# Nanobody swaps against a SnoaL-like domain-containing protein

The target is a SnoaL-like domain-containing protein.

Target sequence: MAEHPHAQLVRKGYEAFARGDMETLRGLMTSDCTQHVPGNHPLSGDYKGQDAIIGMYGRLAEETQGTMRAELMSLMVDGRGHVVAMHRFTADRNGKHLDENGCIVFRIVGDKATDLDECVEDIDRANEFWS

Starting nanobody, numbered sequentially along the chain: QVQLVESGGGLVQAGGSLRLSCAASGSTVSDFNMGWYRQAPGKQREVVATSRIGKSPTYADSVKGRFTISRDNDKNTVDLQMNNLKPEDTADYYCRAFKKSSGWLYDSYWGQGTQVTVSS

A model of the two together, with the target as the first chain:
Amino acid sequence: MAEHPHAQLVRKGYEAFARGDMETLRGLMTSDCTQHVPGNHPLSGDYKGQDAIIGMYGRLAEETQGTMRAELMSLMVDGRGHVVAMHRFTADRNGKHLDENGCIVFRIVGDKATDLDECVEDIDRANEFWS
Amino acid sequence: QVQLVESGGGLVQAGGSLRLSCAASGSTVSDFNMGWYRQAPGKQREVVATSRIGKSPTYADSVKGRFTISRDNDKNTVDLQMNNLKPEDTADYYCRAFKKSSGWLYDSYWGQGTQVTVSS
């Protein structure tokens, strides 16, 4: 069975993230795309616009010194512009190791993402890791 | 291309000390962020200490106050001084050189490792 176009877009995004392909990622987002990072830590909050989002990914990579990985596990669609991407996130930082399931809820309009809302299994664990 | 060779591992009694050394060739250590990692049997590799260019060293909580990472640019080495060793420090220890490449990716180079065994 062929994968839904919205799921294909999100899969392409995870693949581009894995290889550090900024230009492909920019092409998948609207100019005013927003990503929300949950929790109460220095990296949490809203990142408005492509530059803020890409800059945040760079900060994640620097903070984890190139060890971060986001492994896509499954994709769910509603056919109306929402995609839920379940993933496993692993990284090392400041002598701590994070290995946690999470997801991003995407809003797709046309052929581009407008919102990425991240959810994590344990907000307290995320707060401790990123502090 | 940088190549890394670790040395200084061995068998030591608890409470003892070892100094691991990571010799680099092909490039100078001053051009890289450097780190020491360890992997015990059946466990994931974990960061022990990191020396980033222009930053203070960072350490895993389990080794703070006992381990010290240092650079020697004249010898082109990065050392890990390990004091007050405990059986839980038993692992293969690996040296890593890394720097940003493209986007948020890092080029990483690893040594082949040196084994440390701490007996009670």

All structures and binding effects described here are computed, not measured.

## Round 1: Phe98Ala

Status of Phe98Ala: predicted affinity is greatly improved over the starting design. The binder's Phe98, in CDR3, rests against target Gln65, which alanine only grazes.

Around it, binder Asn33 meets Gln65, Val47 meets target Asp92, and Arg52 hydrogen-bonds to the backbone of target Glu62. Binder Thr50 lets go of Gln65, and Trp104 of target Met68. Removing the bulky ring may let the surfaces settle together more comfortably. This design becomes the running best.

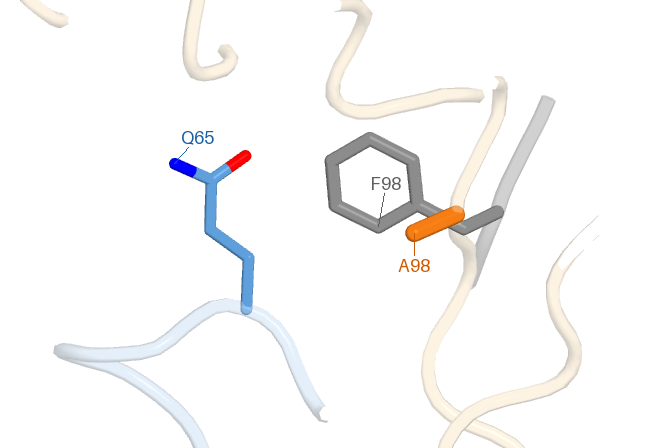
Phe98Ala beside target Gln65, with the old side chain gray, the new one orange and target residues blue. Here and below, any dashes link polar atoms that lie close in one sampled model; the text follows the consensus of the predictions, so the two can differ.

## Round 2: Arg52Tyr and Tyr106Gln

The thing to know about Arg52Tyr with Tyr106Gln is that the pair greatly weakens the predicted interaction. In the running best, CDR2's Arg52 bonds to the target's Glu62 backbone, forms a salt bridge with Glu63 and touches Gln65. CDR3's Tyr106 covers target Ala61, Glu62, Gln65 and Gly66.

The variant cannot be placed reliably, so its contacts are unknown. It gives up both a charge and a well-seated ring, and either could matter. Neither swap is kept.

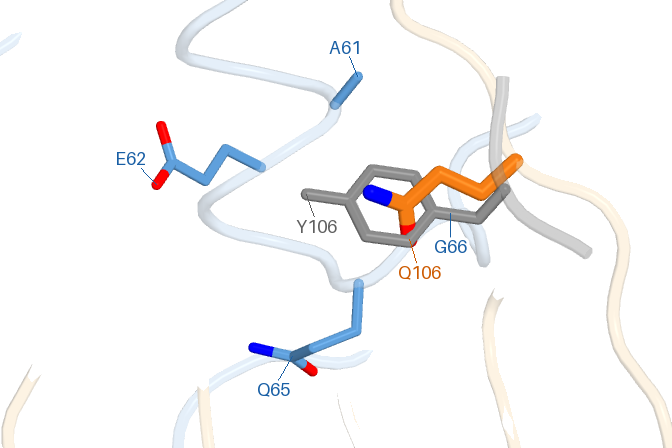
Tyr106Gln with target Ala61, Glu62, Gln65 and Gly66.

## Round 3: Arg52Tyr and Tyr59His

Quick pass on Arg52Tyr with Tyr59His: the pair seems to hurt predicted binding. Binder Tyr52 still touches target Gln65 and finds a hydrogen bond to Asn94, but arginine's links to Glu62 and Glu63 disappear. Binder Asn33 adds a hydrogen bond to Gln65.

CDR2 position 59 skims target Asn94 and Gly95 with either side chain. Losing a positive charge beside the glutamates is the likelier cost, though the swaps are not separated. Both are dropped.

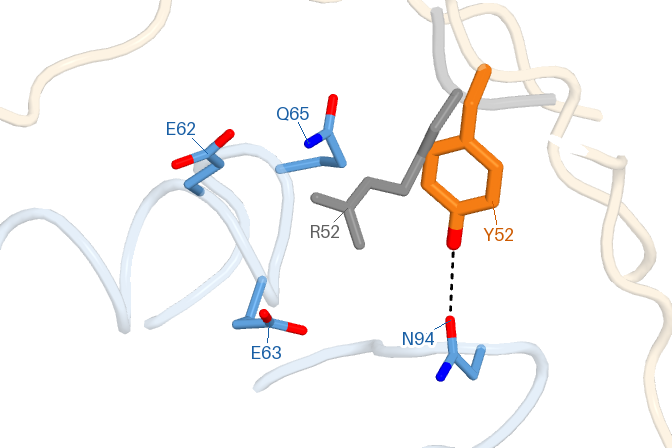
Arg52Tyr with target Glu62, Glu63, Gln65 and Asn94.

## Round 4: Arg96Ser

Status of Arg96Ser: computed affinity is diminished versus the running best. The binder's Arg96, in CDR3, hydrogen-bonds to the backbone of target Gln65, whereas serine makes no lasting contact. Serine can donate a hydrogen bond too, but is probably too short to deliver it here. Arg96 stays.

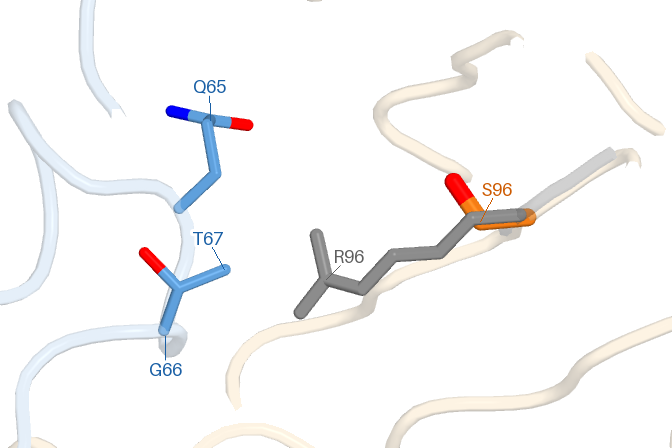
Arg96Ser with target Gln65, Gly66 and Thr67.

## Round 5: Thr58Tyr and Trp104Phe

The thing to know about Thr58Tyr with Trp104Phe is that the modelled interaction is much weaker. In the running best, CDR2's Thr58 leans on target Asn94. CDR3's Trp104 hydrogen-bonds to the target's Phe17 backbone and nestles among Phe17, Gly20, Met22, Leu25, Ile54, Tyr57 and Ala61.

No dependable binding arrangement emerges for the variant. Phenylalanine lacks tryptophan's ring NH, and tyrosine may crowd the Asn94 loop, but the blame cannot be divided. Neither is kept.

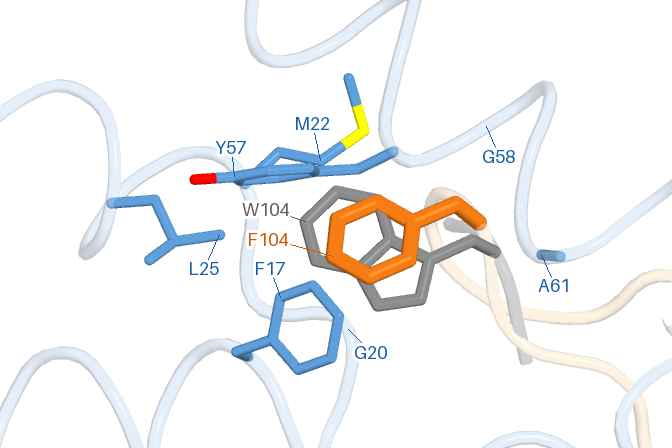
Trp104Phe with target Phe17, Gly20, Met22, Leu25, Tyr57, Gly58 and Ala61.

## Round 6: Ser56Pro

Quick pass on Ser56Pro: it seems about neutral for predicted binding. Neither serine nor proline at this CDR2 position stays in touch with the target, and the loop apparently tolerates a stiffer backbone here. The running best keeps Ser56.

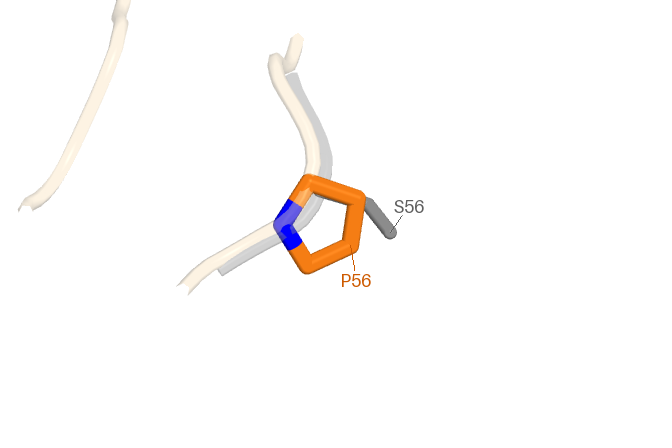
Ser56Pro, with no target residue near enough to draw.

## Round 7: Trp104Phe and Leu105Phe

Status of Trp104Phe with Leu105Phe: predicted affinity is lower than in the running best. Binder Phe104 occupies much the same hydrophobic patch as tryptophan, trading target Ile54 for Gly58 and Met68, but cannot hydrogen-bond to the Phe17 backbone. Next door, binder Leu105 touches target Arg19 and Gly20, while Phe105 retains only Arg19.

Greasy contact alone may not replace tryptophan's polar anchor, although the second swap could contribute. Both are discarded.

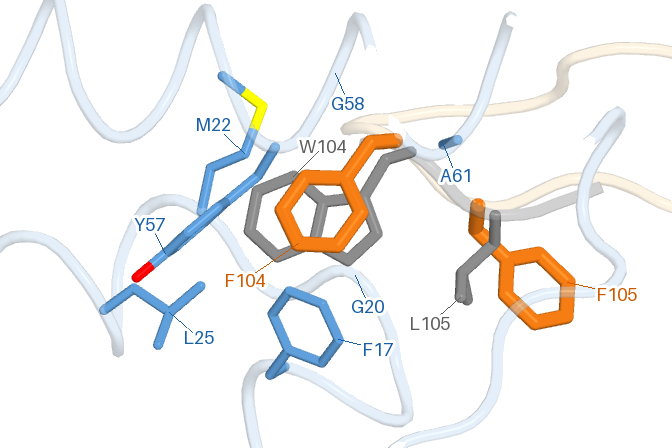
Trp104Phe and Leu105Phe with target Phe17, Gly20, Met22, Leu25, Tyr57, Gly58 and Ala61.

## Round 8: Gly103Leu and Tyr106Val

The thing to know about Gly103Leu with Tyr106Val is that they sharply weaken the computed interaction. CDR3's Gly103 sits lightly against target Gly20 and Met22, while Tyr106 spans the patch from target Ala61 to Gly66.

The variant's position on the target is uncertain. Leucine might crowd or reshape the loop beside binder Trp104, and valine offers far less surface than tyrosine. Neither carries forward.

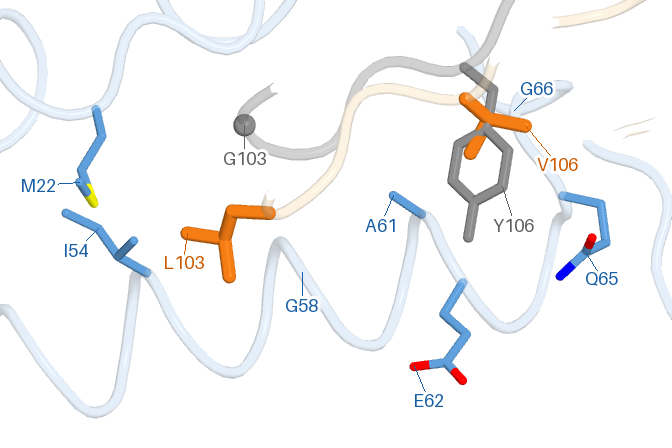
Tyr106Val and Gly103Leu with target Met22, Ile54, Gly58, Ala61, Glu62, Gln65 and Gly66.

## Round 9: Leu105Gly

Quick pass on Leu105Gly: it looks harmful to predicted binding. The binder's contacts with target Arg19 and Gly20 go with the side chain, and a new touch between binder Trp104 and target Gly58 does not compensate. Leucine probably supplies useful nonpolar cover, and glycine may also loosen CDR3. Leu105 remains.

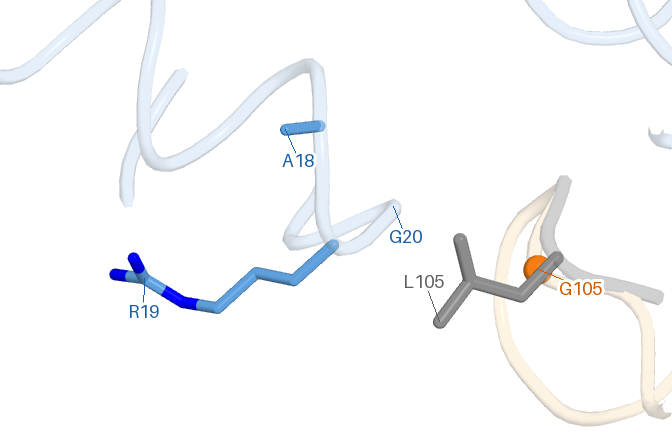
Leu105Gly with target Ala18, Arg19 and Gly20.

## Round 10: Thr58Gly and Ser108Glu

Status of Thr58Gly with Ser108Glu: predicted affinity is improved over the running best. In CDR3, Ser108 has no persistent partner, but the longer, negative Glu108 forms a salt bridge with target Arg69. In CDR2, threonine's contact with target Asn94 becomes glycine's light brush with Asn94 and Gly95.

Binder framework residue Tyr37 now touches and hydrogen-bonds to target Asp92, and binder Arg52 lies against Glu63. The salt bridge is an appealing explanation, but extra room near Asn94 could also help, and neither swap is tested alone. Both join Ala98 in the running best.

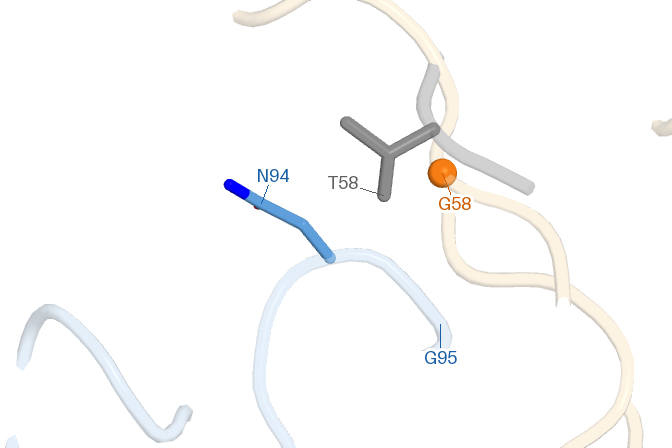
Thr58Gly with target Asn94 and Gly95.

## Round 11: Tyr106Ile

The thing to know about Tyr106Ile is that it weakens the predicted interaction. Isoleucine retains target Gln65 and Gly66 but misses Ala61. Binder Arg52 and Trp104 lose their hydrogen bonds to the target backbone, and Tyr37 no longer rests against target Asp92.

Arg52 picks up target Asn94 and Trp104 picks up target Gly58, without making up the difference. A flat ring may seat the surrounding interface better than a branched chain. Tyr106 stays.

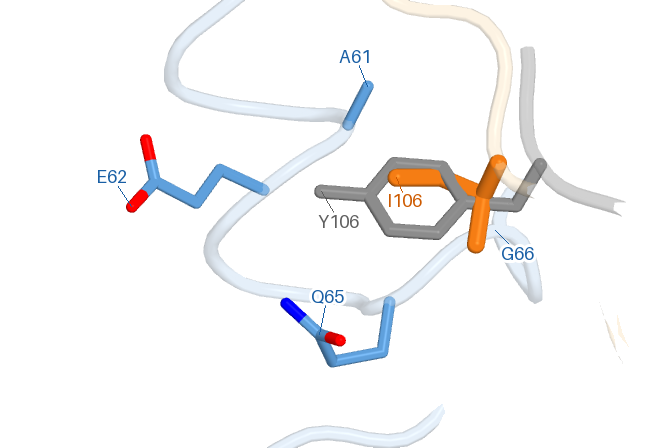
Tyr106Ile with target Ala61, Glu62, Gln65 and Gly66.

## Round 12: Tyr59Arg and Leu105Phe

Quick pass on Tyr59Arg with Leu105Phe: modelled binding seems to suffer. Binder Arg59 grazes target Asn94 and Gly95 as tyrosine does, and Phe105 keeps leucine's contacts with target Arg19 and Gly20. Binder Trp104 adds target Gly58. These contacts do not explain the decline, and both swaps are set aside.

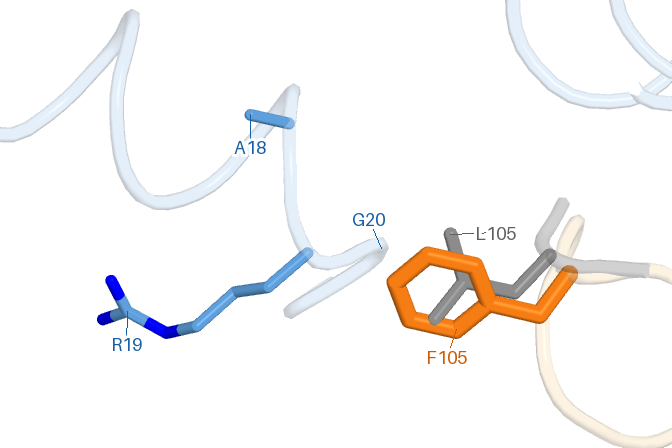
Leu105Phe with target Ala18, Arg19 and Gly20.

## Round 13: Arg96Pro

Status of Arg96Pro: expected affinity is diminished versus the running best. Like serine, proline gives up the hydrogen bond to the target's Gln65 backbone. Binder Arg52 also loses its bond to the Glu62 backbone, while Thr50 gains one to the backbone of target Gly95.

Both replacements point to arginine's reach as the useful feature, and proline may additionally strain the base of CDR3. Arg96 is retained.

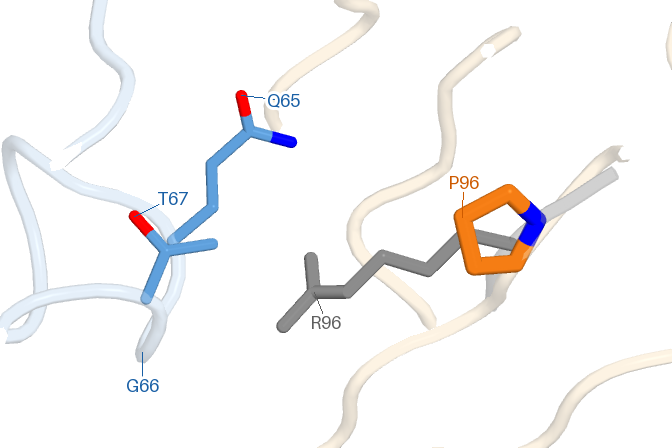
Arg96Pro with target Gln65, Gly66 and Thr67.

## Round 14: Arg52Gln and Tyr106Arg

The thing to know about Arg52Gln with Tyr106Arg is that the predicted interaction weakens greatly. Binder Gln52 keeps the bond to the target's Glu62 backbone and adds one to Gln65. It loses the Glu63 salt bridge, though it also removes a positive charge near target Arg93.

Binder Arg106 bonds to the target's Ala61 backbone, pairs with Glu62 and touches Gly66, but no longer covers Gln65. Binder Lys55 pairs with Glu63, and Thr50 bonds to the target's Gly95 backbone. These new polar links apparently cannot replace what is lost, perhaps because water competes for them. Neither swap is kept.

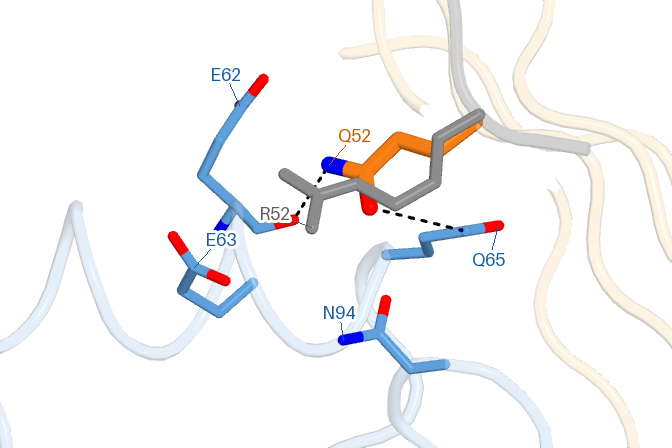
Arg52Gln with target Glu62, Glu63, Gln65 and Asn94.

## Round 15: Tyr106Arg

Quick pass on Tyr106Arg alone: it seems to hurt predicted binding badly. Tyrosine's cover of target Ala61, Gln65 and Gly66 gives way to a complex too uncertain to read. This swap is therefore enough for a loss like that in round 14, which leaves Arg52Gln's own effect unresolved. Despite nearby target Glu62, a flexible, charged chain appears a poor substitute for the ring. Tyr106 stays.

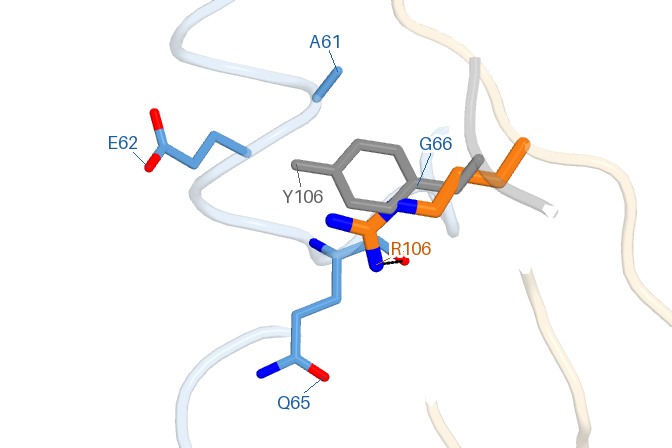
Tyr106Arg with target Ala61, Glu62, Gln65 and Gly66.

## Round 16: Gly58Pro and Tyr106Phe

Status of Gly58Pro with Tyr106Phe: computed affinity falls below the running best. Binder Phe106 preserves tyrosine's contacts with target Ala61, Gln65 and Gly66, while binder Pro58 presses on target Asn94.

Binder Tyr37 loses target Asp92, and Arg52 lifts off Glu63, although Arg52 gains a salt bridge to Glu62 and binder Asn33 a hydrogen bond to Gln65. Proline may undo the fit that arrives in round 10, but the missing tyrosine hydroxyl could also matter. Both swaps are dropped.

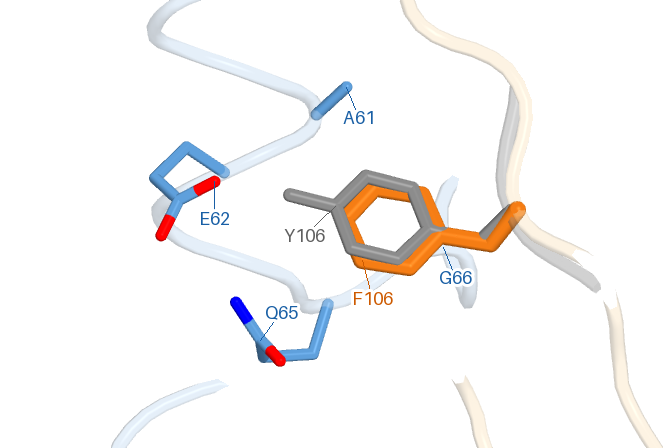
Tyr106Phe with target Ala61, Glu62, Gln65 and Gly66.

## Round 17: Tyr106Ser

The thing to know about Tyr106Ser is that it greatly weakens the modelled interaction. The variant has no trustworthy placement on the target. Serine offers a hydroxyl but presumably cannot span target Ala61, Gln65 and Gly66, suggesting that tyrosine's ring is central to its role. The running best is unchanged.

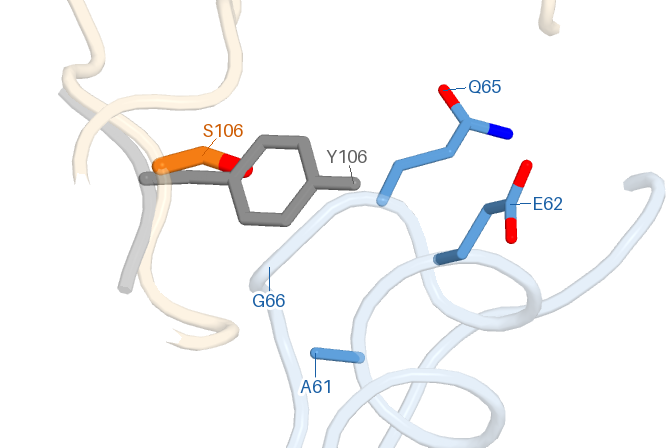
Tyr106Ser, laid onto the earlier design's pose, with target Ala61, Glu62, Gln65 and Gly66.

## The overall best design

The best design comes from round 10 and carries Thr58Gly, Phe98Ala and Ser108Glu. It is predicted to bind far better than the start, with a confidently modelled interface.

Final sequence: QVQLVESGGGLVQAGGSLRLSCAASGSTVSDFNMGWYRQAPGKQREVVATSRIGKSPGYADSVKGRFTISRDNDKNTVDLQMNNLKPEDTADYYCRAAKKSSGWLYDEYWGQGTQVTVSS

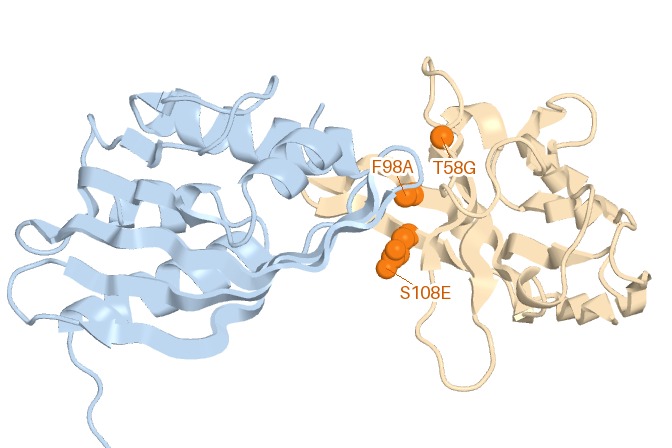
The whole final complex, with the target pale blue, the binder pale orange and side chains that differ from the start as orange spheres.

## What this target wants

The predictions favor a CDR3 that covers the target's helices with large side chains. Binder Trp104 fills the hydrophobic patch around target Phe17, Met22, Leu25 and Tyr57 and bonds to the backbone, though it is only ever replaced alongside another swap. Leu105 covers target Arg19 and Gly20. Tyr106 lies across target Ala61, Gln65 and Gly66, and every design that replaces it fares worse.

Around target Gln65, the models prefer a small residue at binder position 98, arginine at 96 to reach the backbone and, less certainly, arginine at 52 to engage target Glu62 and Glu63. They favor binder Gly58 and Glu108 as a pair, with the acid facing target Arg69. The framework takes part too, with Tyr37 at target Asp92, Val47 and Ala60 at Gly95, and Asp61 at Lys96, although no swap tests these.

The predictions argue against restoring the ring at binder position 98, shortening 96, stripping 105, or putting a small, branched or charged residue at 106. New hydrogen bonds and salt bridges also turn up in variants predicted to bind worse, so they are best added with the aromatic contacts intact.